# Designing a minibinder for outer arm dynein light chain 1

The target is outer arm dynein light chain 1 from Trifolieae, or possibly one domain of it. Its binding site combines strands, loops and a little helix, with basic side chains among nonpolar and small polar ones.

Target sequence: MSNIIGDLREKAKVRVTGTVTGGTDGSSRVQWYKSYLSTLDENNLAALSTSTAVAKAFRIPPGAIGCYIVAKFTPMSPDGRSGEPTFVISDRTIECREG

Starting binder, 86 residues: MRTYRIEATEIKSGRTMILDAPITDDMMESLLYQLAAGDEDPVAVAFEDPARGRTYELITRGGRLYARRVDPKDRRLYRARIIGVQ

Modelled complex:
């Protein structure tokens, strides 16, 4: 069970929740994407990263403005086996940061 | 998708290798933005070097670019520099 938290603006940092409470730091992985659609459709995801530890924040790049942010969470057991990935999508598009 | 040429210098030994890194435009834009932002939170972009048949990742942290092999048994860390694009 995961959610994206943080400011949905360019240059702001976001992270995936729920994974920090249940896992060890650095075991589970997150991959970030942008989507032009408000619903999850894996054919419409453009990757913005590959893997990072789920405890780490991701700074939203300018290329995501007008897109939804999507996180793919992959749980990892202590023995290195991966579980079923979970996708979460932001509830609104990324706004331009007034600067 | 473009192929970037990466100069990777192992921090402990000073030995250098050149990697060919096919990376999508979206991922490279994201990586360069994270690099310029200088955040301590790392972001990684993985690629397979076709000449070696091995997977590496570029990692940003603190305004610096690193590389390492995606292999739990290989802990070597490289300082990385993008030196070209094809």
């Amino acid at each position: 069970m995961s959610n994206i938290i943080g400011d949905l603006r360019e240059k702001a940092k976001v992270r995936v929740t729920g994974t920090v409470t249940g896992g060890t730091d650095g075991s589970s992985r997150v991959q970030w994407y942008k989507s032009y659609l408000s619903t999850l459709d894996e054919n419409n995801l453009a990757a913005l990263s590959t893997s990072t530890a789920v405890a780490k924040a991701f700074r939203i790049p300018p290329g995501a403005i007008g897109c939804y942010i999507v996180a793919k969470f992959t749980p990892m057991s202590p023995d290195g086996r991966s579980g079923e990935p979970t996708f979460v999508i932001s509830d609104r598009t990324i706004e331009c940061r007034e600067g | 998708m473009r192929t970037y040429r990466i100069e990777a210098t192992e921090i402990k030994s000073g030995r250098t290798m050149i990697l060919d890194a096919p990376i999508t435009d979206d991922m490279m834009e994201s990586l360069l933005y994270q690099l310029a932002a200088g955040d301590e939170d790392p972001v990684a972009v993985a690629f397979e070097d076709p000449a070696r048949g091995r997977t590496y990742e570029l990692i940003t942290r603190g305004g610096r670019l690193y590389a390492r092999r995606v292999d739990p048994k290989d802990r070597r860390l490289y300082r990385a520099r993008i030196i070209g694009v094809q």

The binder meets this site with its first helix, its third strand and the loop between them. Each mutant is built on and compared with the incumbent, the best design so far. Every structure here, like every gain, loss or tie, is a computational estimate rather than a measurement.

1. What does S30N do in the binder's helix, where Ser30 rests against target Leu48 and hydrogen-bonds to its backbone? Prediction: The mutant comes out far ahead and becomes the incumbent. Asn30 keeps these contacts and also reaches target Pro61, so the longer polar side chain probably fills the space better. Elsewhere, binder Asp39 gains a salt bridge to target Lys13, while some packing is lost.

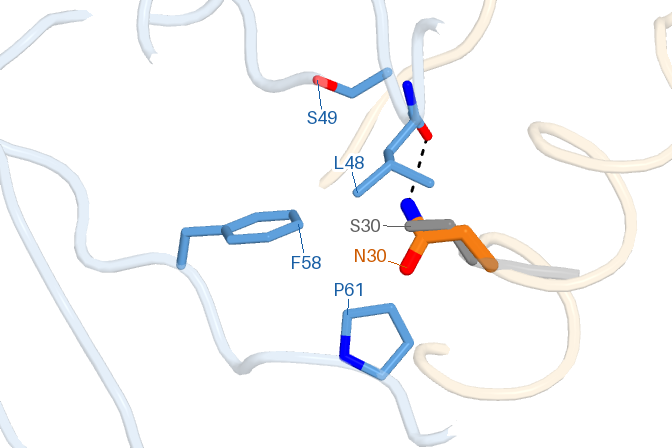
S30N, with the old side chain gray, the new one orange, and target Leu48, Ser49, Phe58 and Pro61 blue. Throughout, dashed lines are the polar contacts of just the one model drawn; the discussion ignores those that don't recur across predictions.

2. Binder Ala46, on the strand, lies against target Thr50. How does A46S fare? Prediction: The effect is negative, and alanine stays. Ser46 touches the same threonine, so the contacts do not explain the drop.

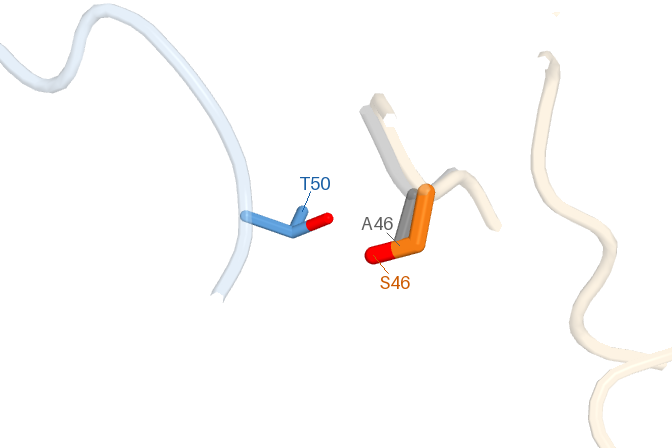
A46S beside target Thr50.

3. What follows from Y33E, given that Tyr33 in the binder's helix covers target Arg59, Pro61 and Pro62? Prediction: The mutation is very harmful. Glu33 forms a salt bridge with Arg59 and still touches Pro62, but leaves Pro61, and binder Asp39 loses its own bridge to Arg59. The mutant seems to give up a broad ring surface merely to exchange one charge pair for another.

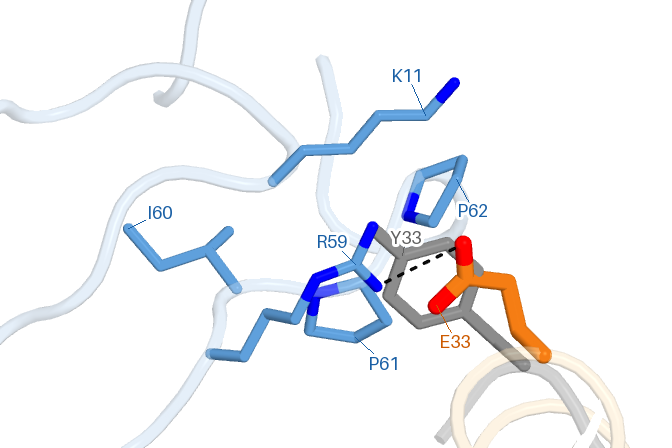
Y33E with target Arg59, Pro61 and Pro62.

4. Binder Tyr33 covers that same patch, Ala37 grazes target Arg59, and the binder's Asp41 pairs with target Lys13. What happens with Y33M, A37L and D41N together? Prediction: This mutant falls far behind, with no reliable bound arrangement. Losing the ring or the charge could matter, but the effects cannot be separated here.

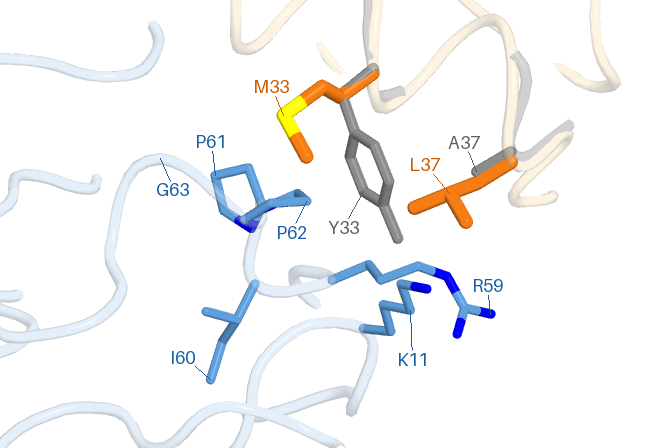
Y33M and A37L laid onto the earlier pose, near target Arg59, Pro61 and Pro62.

5. In the binder's helix, Asp26 forms a salt bridge with target Lys34, Met27 meets target Ala47 and Leu48, and Gln34 hydrogen-bonds to the backbone of target Arg59. What do D26I, M27L and Q34V do? Prediction: They are strongly harmful together, and the binder cannot be placed with confidence. Isoleucine and valine side chains cannot make the polar contacts they replace, which may contribute.

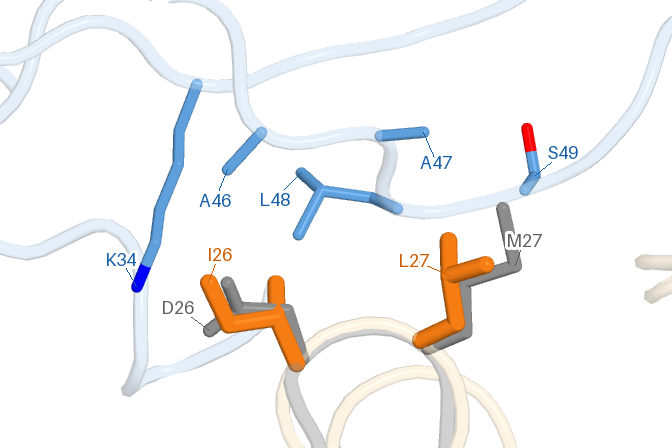
M27L and D26I laid onto the earlier pose, near target Lys34, Ala47 and Leu48.

6. How does D41Y affect the binder's loop, where Asp41 pairs with target Lys13? Prediction: The mutant comes out behind. Tyr41 hydrogen-bonds to target Trp32 and lies against Lys56 and Phe58. However, binder positions 39 and 41 lose their bridges to Lys13, and binder Ala44 loses its backbone bonds to target Thr50. The new contacts apparently do not repay those losses.

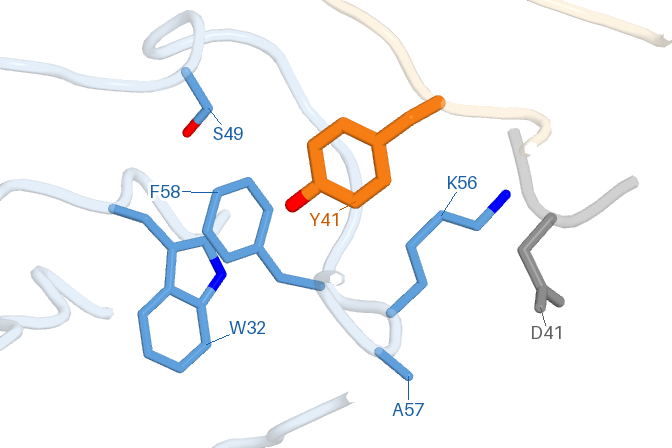
D41Y with target Trp32, Lys56 and Phe58, the old binder laid onto the new pose.

7. Binder Met27 sits against target Ala47 and Leu48. On the binder's strand, Ala44 bonds through its backbone to target Thr50, and Val45 skims target residues 48 to 50. What comes of M27F, A44H and V45R? Prediction: The effect is strongly negative, and no convincing complex emerges. All three side chains grow, so crowding is possible, but no single mutation can be blamed.

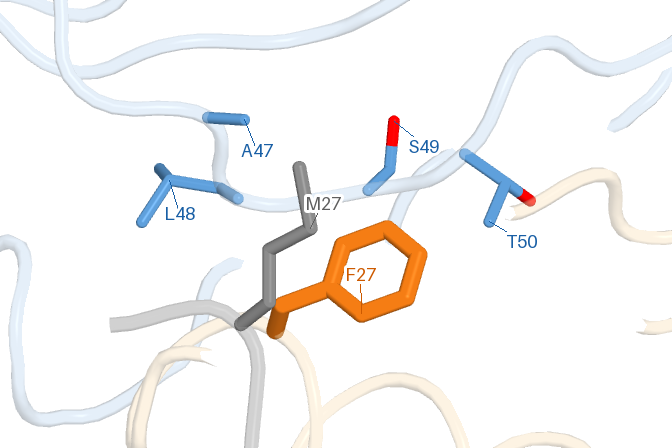
M27F with target Ala47, Leu48, Ser49 and Thr50.

8. What about A44P, where the binder's Ala44 pairs backbone to backbone with target Thr50? Prediction: It lands far behind, with its placement on the target uncertain. Proline has no amide hydrogen to donate and restricts the backbone's shape, so it probably disrupts this pairing.

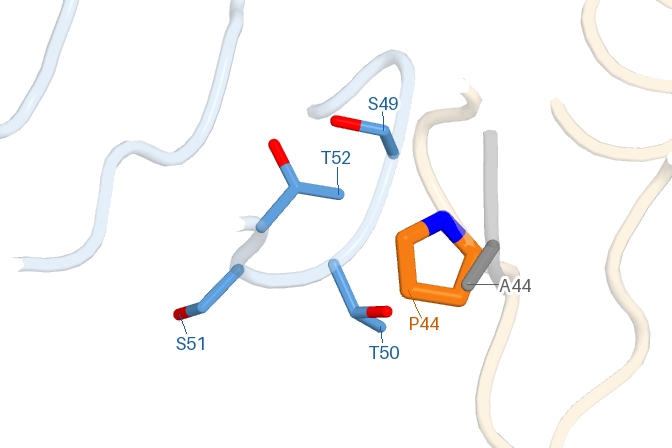
A44P laid onto the earlier pose, beside target Ser49 through Thr52.

9. Binder Thr24 and Ala37 only brush target Ala47 and Arg59, respectively, while binder Met27 contacts Ala47 and Leu48. How do T24Y, M27F and A37V compare with the incumbent? Prediction: The combination is very harmful. The binder shifts, Phe27 spreads across target Ala47 through Thr50, and neither Tyr24 nor Val37 finds a lasting partner. Binder Asp26 parts from target Lys34, and binder Asn30 from Leu48, suggesting that the added packing comes at the cost of more useful contacts.

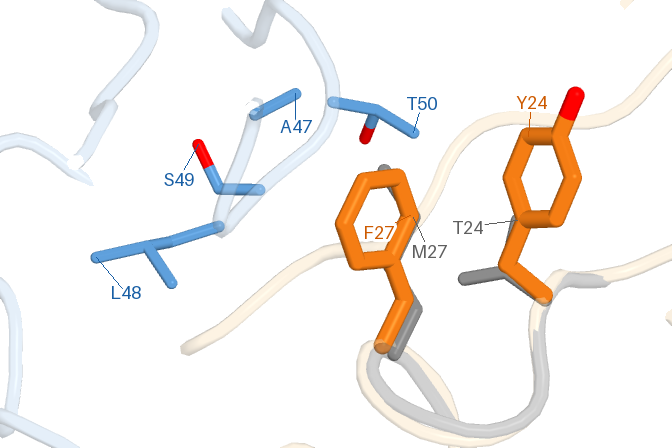
M27F and T24Y with target Ala47 through Thr50, the old binder laid onto the new pose.

10. What if D41R reverses the charge of binder Asp41, a partner of target Lys13? Prediction: The mutant trails by a wide margin and has no dependable pose. Repulsion is a plausible cause, since target Lys13, Lys56 and Arg59 make this region positive.

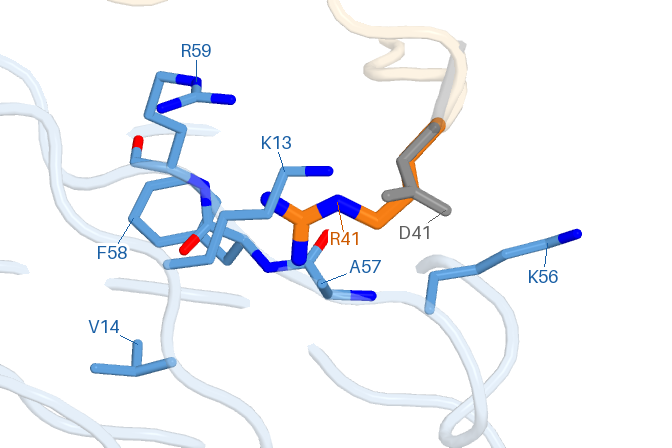
D41R laid onto the earlier pose, near target Lys13, Lys56 and Arg59.

11. Binder Ala36 has no consistent target contact, while the binder's Pro42 and Ala46 touch target Lys56 and Thr50, respectively. What is the effect of A36E, P42D and A46V? Prediction: It is strongly negative, leaving the binding mode unresolved. A looser loop or a crowded strand could be responsible, though neither change is tested alone.

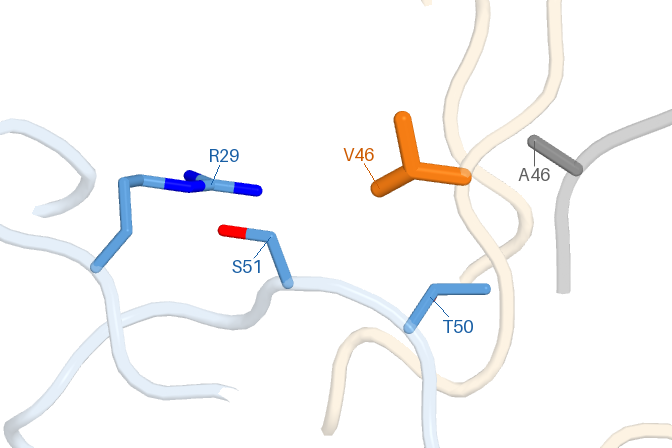
A46V with target Arg29, Thr50 and Ser51.

12. Binder Gln34 hydrogen-bonds to the backbone of target Arg59. Where does Q34Y leave the design? Prediction: It ends up far behind, without a trustworthy fit to the target. A bulky, rigid ring probably cannot reproduce the bond made by glutamine's slender, flexible side chain.

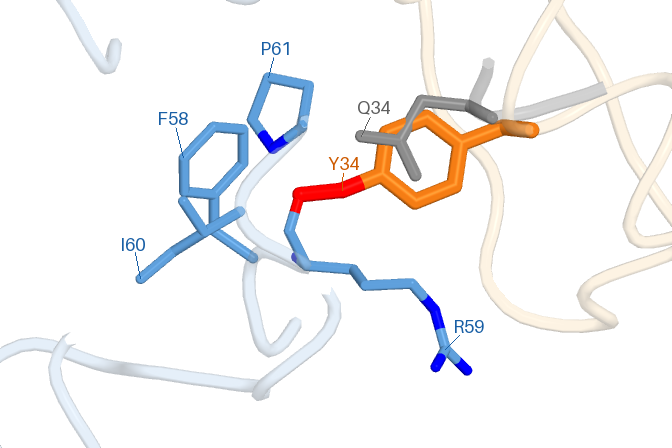
Q34Y beside target Phe58 through Pro61.

13. How do Y33F, Q34S and D41S fare, replacing the binder's ring on target Arg59, Pro61 and Pro62, its amide at the Arg59 backbone, and an acid at target Lys13? Prediction: Together they are very harmful, and no clear pose results. Serine may be too short at position 34 and lacks the charge at 41. Whether Tyr33 needs its hydroxyl remains open.

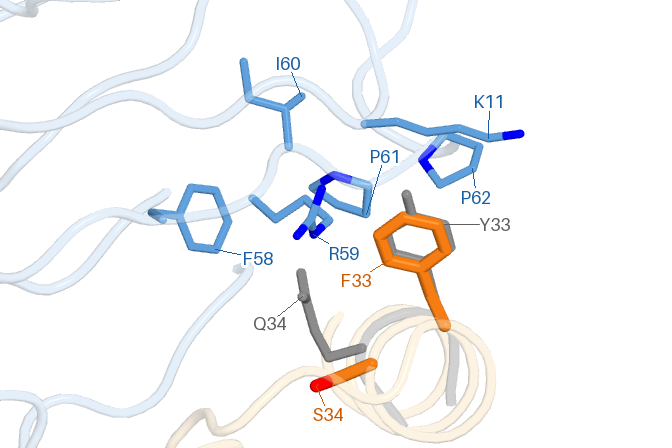
Y33F and Q34S with target Arg59, Pro61 and Pro62.

14. Binder Gln34 bonds to target Arg59, while the binder's Val45 lightly meets target residues 48 to 50 and its Ala46 touches Thr50. What do Q34M, V45W and A46S bring? Prediction: The effect is large and negative, and the complex is uncertain. Methionine lacks glutamine's amide and tryptophan may crowd the strand, but their shares are unknown.

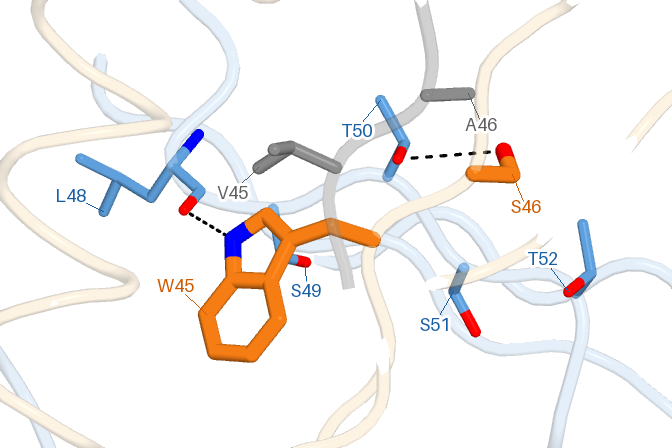
V45W and A46S with target Leu48 through Thr52.

15. What does Y33M do alone, where binder Tyr33 lies over target Arg59, Pro61 and Pro62? Prediction: The mutant comes out far behind, with no reliable placement. This mutation could therefore suffice to explain mutant 4. A flexible nonpolar chain seems a poor substitute for tyrosine's flat face against arginine and proline.

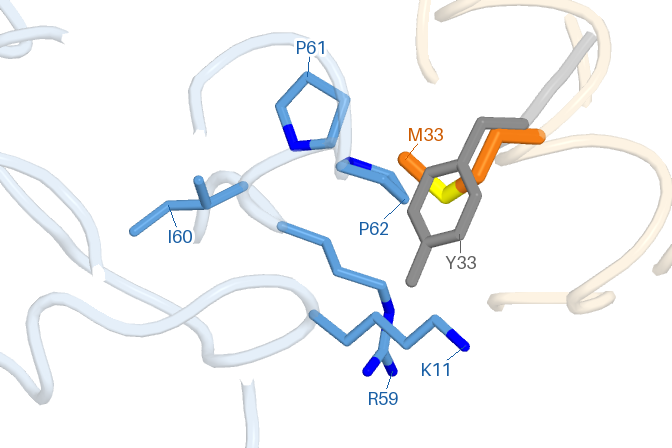
Y33M with target Arg59, Pro61 and Pro62.

16. Asp39 in the binder's loop forms salt bridges with target Lys13 and Arg59. What happens with D39E? Prediction: The mutation is helpful and joins S30N in the incumbent. Glu39 keeps the bridges and also lies against Arg59. Its extra methylene probably adds reach and contact surface while preserving the charge.

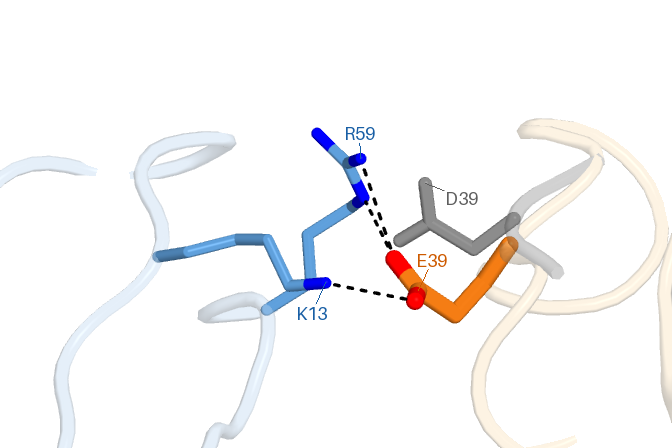
D39E with target Lys13 and Arg59.

17. How does A46S fare in this incumbent, where binder Ala46 still touches target Thr50? Prediction: It is harmless but brings no clear gain, so the incumbent stands. Ser46 keeps the same contact, which leaves the difference from mutant 2 unexplained.

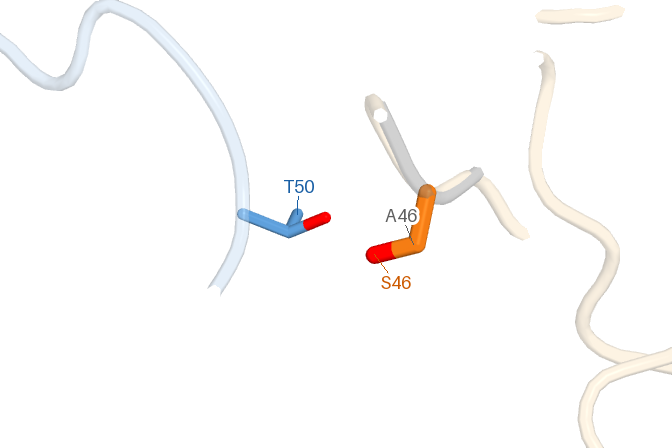
A46S next to target Thr50.

18. On the binder's strand, Val43 grazes target Ser49, Ala44 makes backbone bonds to target Thr50, and Ala46 rests against that threonine. What follows from V43T, A44H and A46S? Prediction: The mutant comes out ahead and becomes the incumbent. Thr43 still only grazes Ser49, His44 keeps the backbone bonds and reaches target Thr52, and Ser46 now hydrogen-bonds to Thr50 through backbone and side chain. Since A46S alone is neutral in this background, the gain probably needs at least one of its companions.

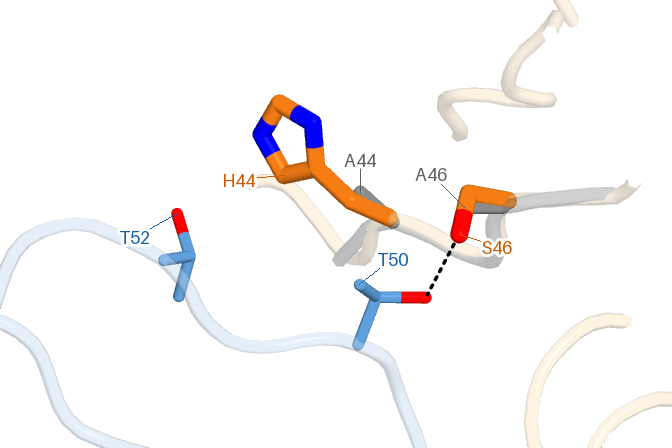
A44H and A46S with target Thr50 and Thr52.

The best design overall carries S30N, D39E, V43T, A44H and A46S. It comes out far ahead of the start in the prediction, with a confidently modelled interface.

Final sequence: MRTYRIEATEIKSGRTMILDAPITDDMMENLLYQLAAGEEDPTHVSFEDPARGRTYELITRGGRLYARRVDPKDRRLYRARIIGVQ

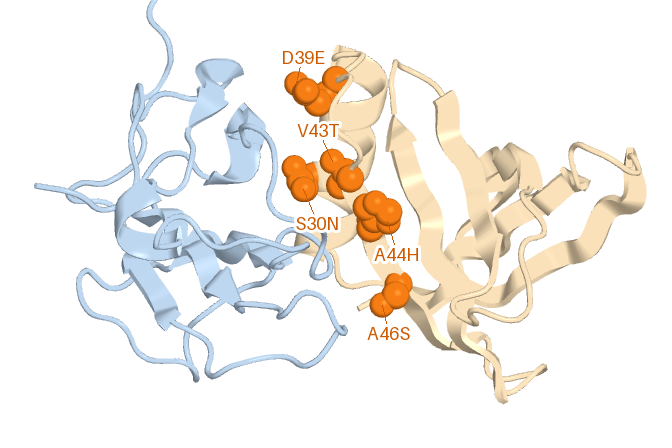
The final complex, with the target pale blue, the binder pale orange and side chains that differ from the start as orange spheres.

## What this target wants from a binder

Along the binder's helix, the predictions favor asparagine at position 30, spanning target Leu48 and Pro61, tyrosine at 33 over target Arg59 and the prolines, and glutamine at 34 to reach the Arg59 backbone. Binder Asp26 pairs with target Lys34, and binder Met27 covers target Ala47 through Ser49, though neither is mutated alone.

In the binder's loop, they favor acids facing the target's basic patch, with glutamate preferred at 39. Aspartate at 41 outperforms tyrosine and arginine, although its salt bridge is not among the final contacts. On the strand, they favor an intact backbone pairing with target Thr50, and binder Thr43, His44 and Ser46 as a set.

The predictions argue against proline at 44, positive charge at 41, a bulky ring at 34 and removal of the ring at 33. They also disfavor new aromatic packing that displaces existing hydrogen bonds and salt bridges.